Client: The target is an SCP2 domain-containing protein.

Target sequence: MYPLLSEDWIRQYAEVWKDNTKAIEGTKGLDMIVEMSVSDRDRAPVHIHVNNDGIIDYAGPKLDGKDPKFNLAAPAETWRKVATKEMGVRRAVTGPIKFKGSLATALRHFKGLEAALHQFADVPTDWDA

Starting minibinder: MTEEERRRELQRQGYNYFVENPDDFDEEQKKGFKLFVKFVREGNEEFAAILNEVLDAVIEAGITDPFDIGVEMFEAARQFAESR

Folding the sequences together gives this model.
């Protein structure tokens, strides 16, 4: 199992993404770097780049000199609740997950973003690390 | 119906739902409502542009539930306030 949003974790997340049709289709046209972090842990943020085709072509440590268009930060328990559908994604991104980015873009791609957050549950995750 | 009329109707629905059902919203959403009213009443043009973009996205996403419309309107106000 991988610590949530660690470098090893985000590499596994990117592998799982390859088979996630909803995430791929729902993120076509984004072409952005997304920063994600666990706000109650001392772990550095990770980055993914979702390209114009909805494919992750980078997953790893924070990219120096890049400005992520979406930033998501939340406690580990919040990430777990969203991943397991205990908390709805729409409600989560209005407070419990600290979201920085274009709200209109997030709404237009909501199904893709929802699939991406639900995919957290498909990674072998250590939620307590 | 024009784009402007459609946006006004959605805004009205979200606003009215809050007025009629304030307890359906959490504390952060209630703060967002207060900020929304403040920015609209003062005629804040920067917020109006953001709100129009969000309402257009609401339409494109097929969101029709007045509660959900209100949630997005009030979140837009919260984000705008934090960005200043």
């Amino acid at each position: 199992m991988y610590p949530l949003l660690s470098e090893d974790w985000i590499r596994q997340y990117a592998e799982v993404w390859k088979d996630n049709t909803k995430a791929i289709e729902g993120t076509k046209g984004l072409d952005m770097i997304v920063e994600m972090s666990v706000s109650d842990r001392d772990r550095a943020p990770v980055h993914i780049h979702v390209n114009n085709d909805g494919i992750i072509d980078y997953a790893g440590p924070k990219l120096d000199g890049k400005d992520p268009k979406f930033n998501l930060a939340a406690p580990a328990e919040t990430w777990r609740k969203v991943a397991t559908k205990e908390m709805g994604v729409r409600r989560a991104v209005t407070g419990p997950i600290k979201f920085k980015g274009s709200l209109a873009t997030a709404l237009r791609h909501f199904k893709g973003l929802e699939a991406a957050l639900h995919q957290f549950a498909d990674v072998p995750t250590d939620w307590d690390a | 119906m024009t784009e402007e009329e459609r946006r006004r109707e959605l805004q009205r629905q979200g606003y009215n739902y809050f007025v009629e059902n304030p307890d359906d919203f959490d504390e952060e959403q209630k703060k967002g409502f207060k900020l929304f009213v403040k920015f609209v009443r003062e005629g804040n043009e920067e917020f109006a542009a953001i709100l129009n973009e969000v309402l257009d996205a609401v339409i494109e996403a097929g969101i029709t539930d007045p509660f959900d419309i209100g949630v997005e309107m009030f979140e837009a106000a919260r984000q705008f306030a934090e960005s200043r």

Consultant: All structures and outcomes here are computed predictions, not measurements, and real binding may differ.

Client: The binder's Glu53, in helix 3, rests against the target's Ala104. Hypothetically, would E53L make binding worse or better?

Consultant: Far worse, by prediction. The variant finds no reliable placement on the target. Leucine is greasy and uncharged, so it probably suits a spot near the target's positive Arg108 less well than an acid does.

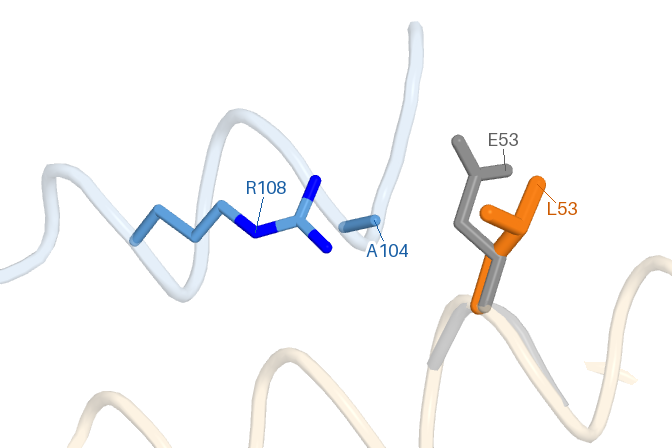
E53L overlaid on the earlier pose, with the old side chain gray, the new one orange, and the target's Ala104 and Arg108 blue. Only one of the repeated predictions is pictured each time, with dashes for its possible hydrogen bonds; the discussion ignores those that don't recur across predictions.

Client: Further along that helix, Glu60 forms a salt bridge with the target's Arg108. Would you expect E60A to loosen the binder's hold?

Consultant: Yes, the predicted hold loosens, and the binder's position becomes uncertain. Alanine has neither the reach nor the charge to keep that bridge, which likely explains the loss.

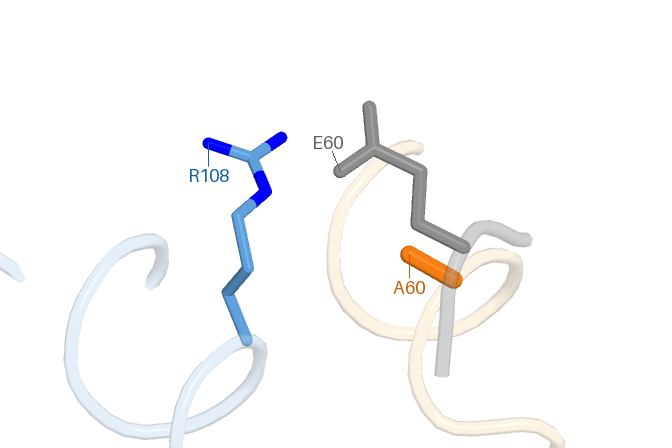
E60A beside the target's Arg108.

Client: Is E60R, replacing that same partner of Arg108, an upgrade?

Consultant: No, a predicted downgrade, again without a settled pose. Arginine is long, but it would face the target's Arg108 with a like charge. Both replacements suggest that the acid matters, so the starting design stays.

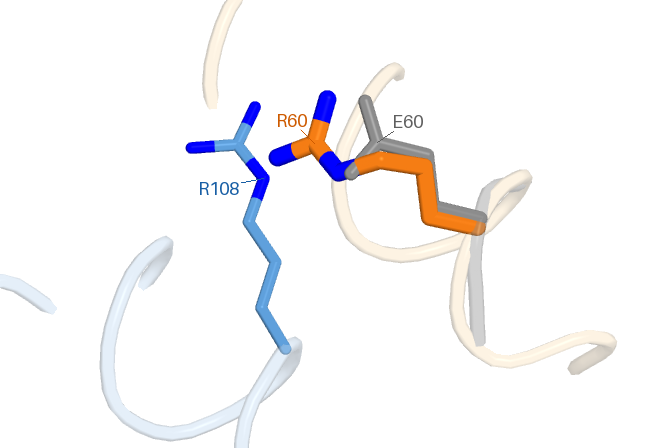
E60R superimposed on the earlier pose, with the target's Arg108.

Client: In the binder's helix 4, Glu72 touches the target's Leu107. Would E72P make binding worse or better?

Consultant: Better, in the model, making this the best design so far. Pro72 still touches Leu107. Proline often strains a helix, so the benefit may come from removing a charge beside a hydrophobic side chain more than from proline itself.

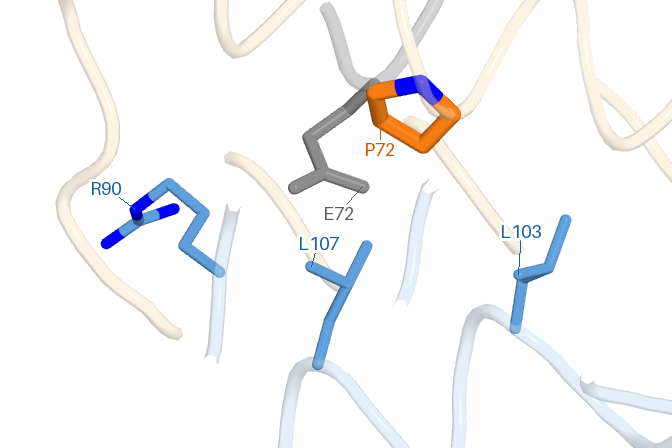
E72P with the target's Arg90, Leu103 and Leu107.

Client: The binder's Glu75 and Gln79 both lie against the target's Leu103, and Gln79 hydrogen-bonds to the target backbone at Phe99. Would E75R+Q79E weaken the grip?

Consultant: Yes, the expected grip is much weaker. Arg75 keeps the Leu103 contact and hydrogen-bonds to the target backbone at Val93 and Phe99, but Glu79 only grazes Leu103. Glutamate cannot donate the hydrogen bond that glutamine does, which may contribute, though neither change can be blamed alone.

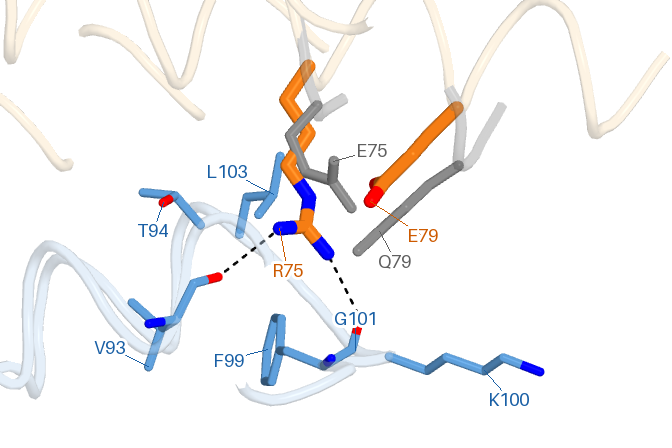
E75R+Q79E among the target's Val93, Phe99 and Leu103.

Client: With Pro72 in place, the binder's Glu60 still pairs with the target's Arg108. Is E60R an upgrade in this setting?

Consultant: No, it is modelled as a large downgrade, with no dependable docking. Trading attraction for repulsion at Arg108 seems costly with either residue at binder position 72.

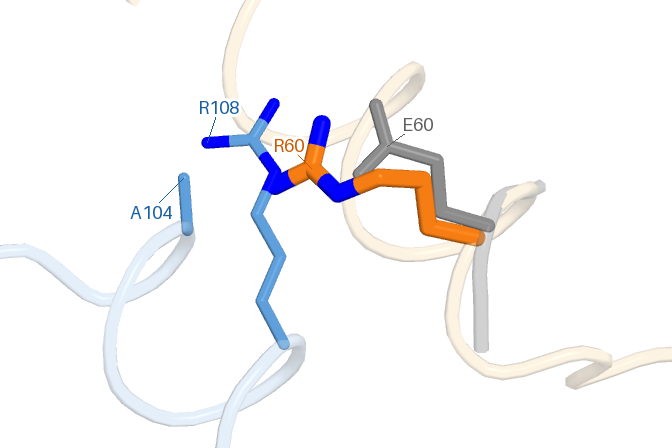
E60R laid over the earlier pose, near the target's Ala104 and Arg108.

Client: The binder's Ala57 nestles among the target's Ala104, Leu107 and Arg108, while Ala76 just brushes the target's Leu103. Would A57W+A76M hurt binding or help it?

Consultant: It is predicted to hurt badly, and no convincing complex forms. Tryptophan is probably too bulky for the space alanine fills against the target helix, although the methionine could share responsibility.

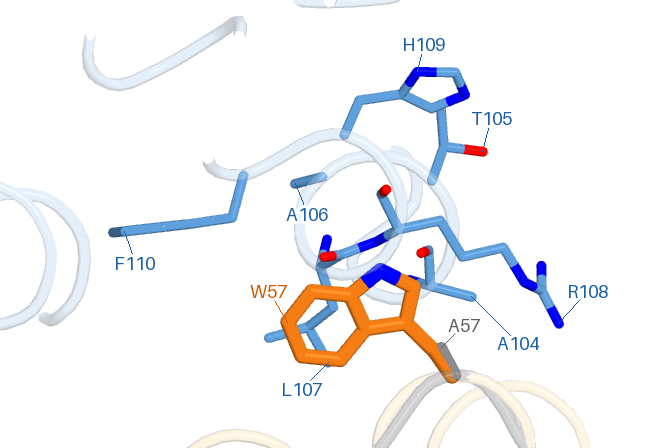
A57W placed on the earlier pose, with target residues including Ala104, Leu107 and Arg108.

Client: Back to the binder's Gln79, which meets the target's Phe99 backbone and Leu103. Would you expect Q79K to loosen the hold?

Consultant: Yes, the computed hold loosens greatly. Yet Lys79 keeps both the hydrogen bond and the packing, so the contacts don't explain it. One possibility is that a positive charge is unwelcome near the target's Lys100.

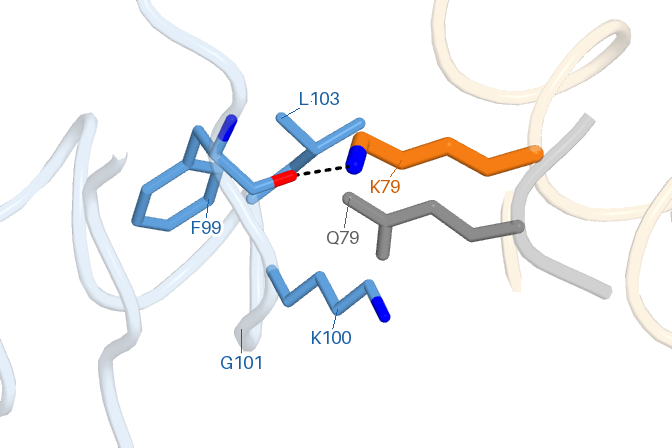
Q79K beside the target's Phe99, Lys100, Gly101 and Leu103.

Client: The binder's Glu53 still leans on the target's Ala104. Is E53D an upgrade?

Consultant: Yes, a predicted upgrade, and it joins Pro72 in the best design so far. Asp53 keeps the Ala104 contact and adds a salt bridge and a backbone hydrogen bond with the target's Arg108. The charge is the same, but a side chain one carbon shorter apparently positions it better.

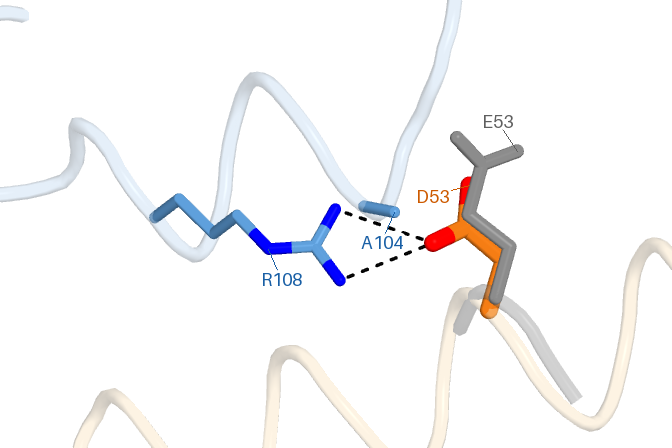
E53D with the target's Ala104 and Arg108.

Client: Val71, in the binder's helix 4, sits against the target's Thr94. Hypothetically, would V71A be worse or better?

Consultant: Neither, as predicted binding is about the same. Ala71 still reaches Thr94, suggesting that valine's extra bulk adds little here. The best design so far keeps Val71.

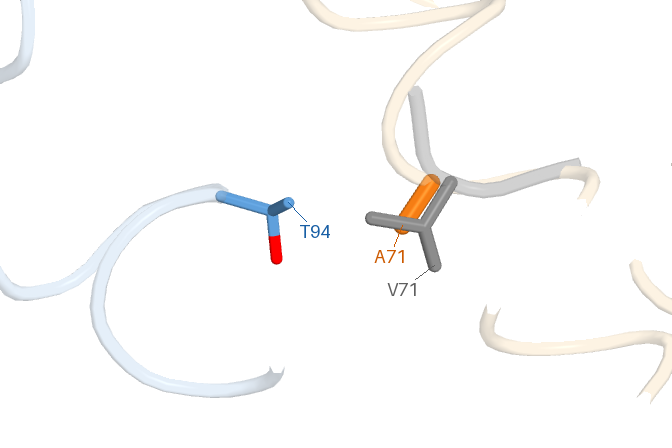
V71A next to the target's Thr94.

Client: The binder's Asp53 engages the target's Ala104 and Arg108, and Gln79 engages the target's Phe99 and Leu103. Would D53K+Q79Y slacken the hold?

Consultant: Yes, severely, according to the model, which cannot place the binder with confidence. Lysine would put a positive charge by Arg108, and tyrosine would replace a slim amide with a large ring against the target's strand. Either or both could be responsible.

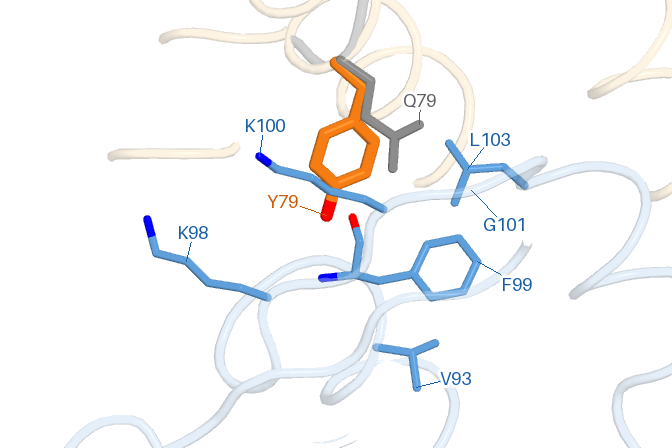
Q79Y overlaid on the earlier pose, with target residues including Phe99, Lys100 and Leu103.

Client: The binder's Pro72 and Glu75 touch the target's Leu107 and Leu103, respectively. Is P72I+E75L a step up?

Consultant: Yes, a predicted step up, and both changes enter the best design so far. Ile72 keeps the Leu107 contact, while Leu75 spans the target's Thr94 and Leu103. Elsewhere, the binder's Asp68 gains a salt bridge to the target's Arg91. Hydrophobic side chains plausibly suit the target's leucines, and losing proline may steady helix 4, but the credit belongs to the pair.

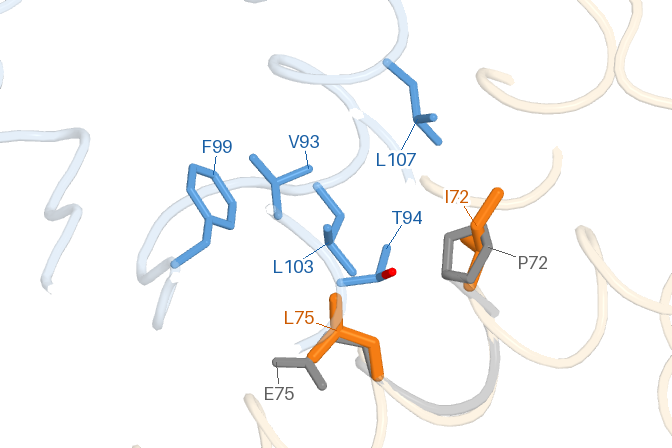
P72I+E75L with target residues including Thr94, Leu103 and Leu107.

Client: In that design, the binder's Asp53 has its salt bridge to the target's Arg108. Would D53Y make binding worse or better?

Consultant: Much worse, the prediction says. Tyr53 lies against the target's Ala104 and Arg108 and hydrogen-bonds to the latter, but the salt bridge is gone. The binder's Asp68 also loses its bridge to the target's Arg91, while gaining contact with neighboring Arg90. As with leucine, a neutral residue at position 53 seems a poor substitute for an acid.

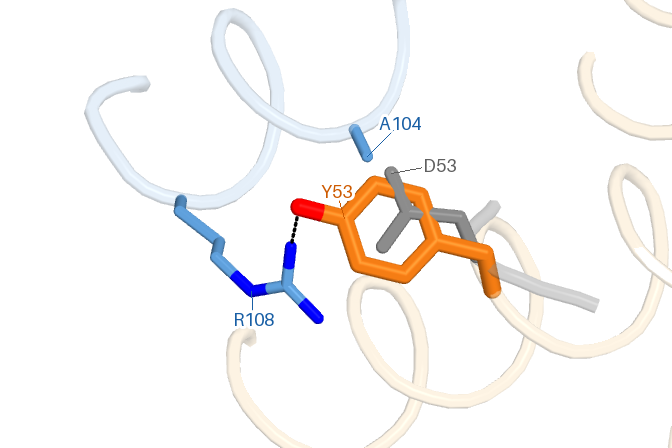
D53Y beside the target's Ala104 and Arg108.

Client: Would you expect A57K, at the binder alanine surrounded by the target's Ala104, Leu107 and Arg108, to loosen the hold?

Consultant: Yes, the modelled hold is far looser, with no clear binding pose. Lysine likely crowds the site and brings a like charge toward Arg108. Together with the tryptophan variant, this suggests there is little room at position 57.

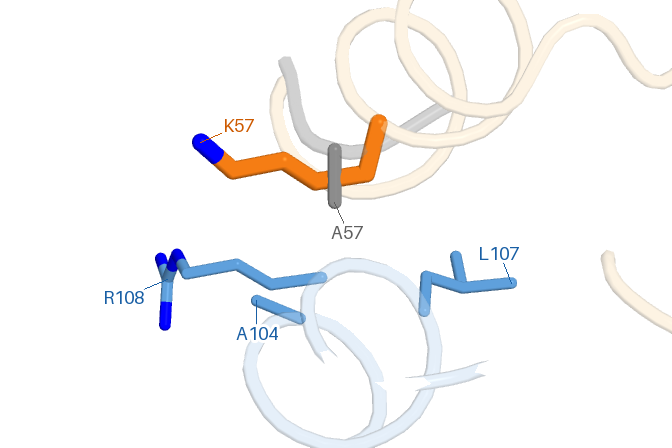
A57K among the target's Ala104, Leu107 and Arg108.

Client: The binder's Val71 still contacts the target's Thr94, now alongside Ile72 and Leu75. Is V71A an upgrade here?

Consultant: Yes, this time it is a predicted upgrade, and it becomes the best design so far. Ala71 hardly reaches Thr94, but the binder's Gln29 gains a hydrogen bond to that residue's backbone. The binder's Asp68 also meets the target's Arg90, while Gln79 slips off the target's Leu103. With Leu75 now covering Thr94, a smaller residue may let the binder settle differently. A neutral change can become useful once its neighbors change.

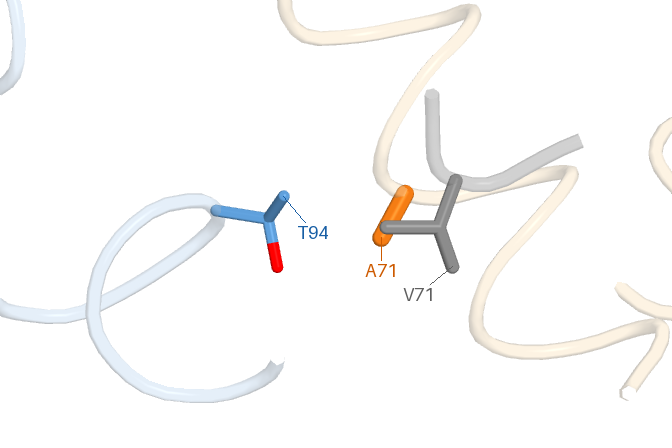
V71A with the target's Thr94.

Client: Phe67, in the binder's helix 4, lies against the target's Arg91. Would F67R leave binding worse or better?

Consultant: Neither, by prediction, so Phe67 stays. Arg67 still touches Arg91 despite bringing a like charge close, and the binder's Ala71 regains contact with the target's Thr94. Nearby binder acids may soften the repulsion.

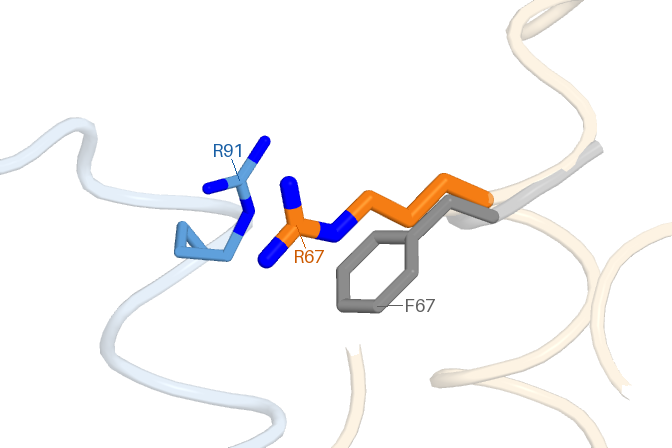
F67R against the target's Arg91.

Client: The binder's Arg78 only skims the target's Thr94. Would R78Y loosen the hold?

Consultant: No, the expected hold is essentially unchanged, and Arg78 stays. Tyr78 makes no consistent contact with the target. Elsewhere, the binder's Glu28 gains a salt bridge to the target's Lys98, and binder residues Asp68 and Gln79 settle against the target's Arg91 and Leu103, respectively. Those additions bring no clear benefit, and position 78 appears peripheral.

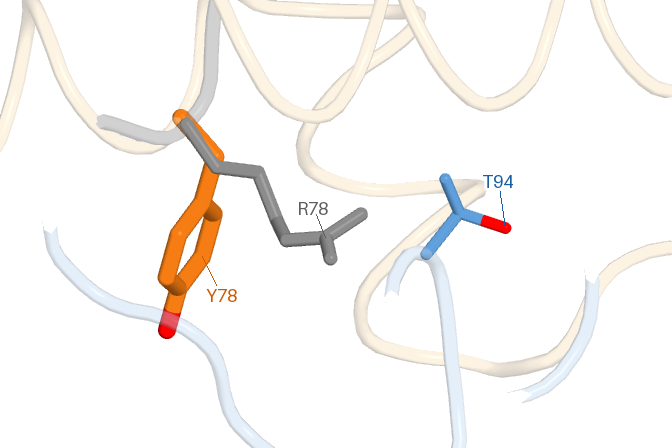
R78Y near the target's Thr94.

Client: Which design is best overall?

Consultant: The one carrying E53D+V71A+E72I+E75L relative to the start. It is predicted to bind far better than the starting design, with a confidently modelled interface.

Final sequence: MTEEERRRELQRQGYNYFVENPDDFDEEQKKGFKLFVKFVREGNEEFAAILNDVLDAVIEAGITDPFDIGAIMFLAARQFAESR

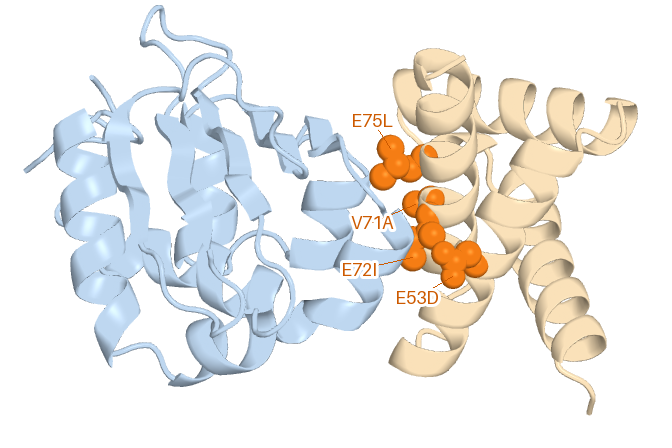
The whole final complex, with the target pale blue, the binder pale orange, and side chains that differ from the start as orange spheres.

Client: What does this target want from a binder?

Consultant: The predictions favor acids facing its arginines. The binder's Asp53 and Glu60 both pair with the target's Arg108, with aspartate preferred over glutamate at 53. The binder's Asp65 pairs with the target's Arg91, and Asp68 with both Arg90 and Arg91, though no variant tests those two acids.

They also favor hydrophobic packing on the target's Leu103 and Leu107, supplied by the binder's Val54, a small Ala57, and Ile72 and Leu75 together. With that last pair present, alanine is preferred to valine at 71. Neutral amides, the binder's Gln29 and Gln79, hydrogen-bond to the target backbone, the former at Thr94 and the latter at Phe99 and Gly101.

On the binder, the predictions argue against neutral or positive residues at 53 and 60, bulk at 57, and charge at 79, most clearly lysine. Positions 67 and 78 look more forgiving, though each judgment rests on a single replacement.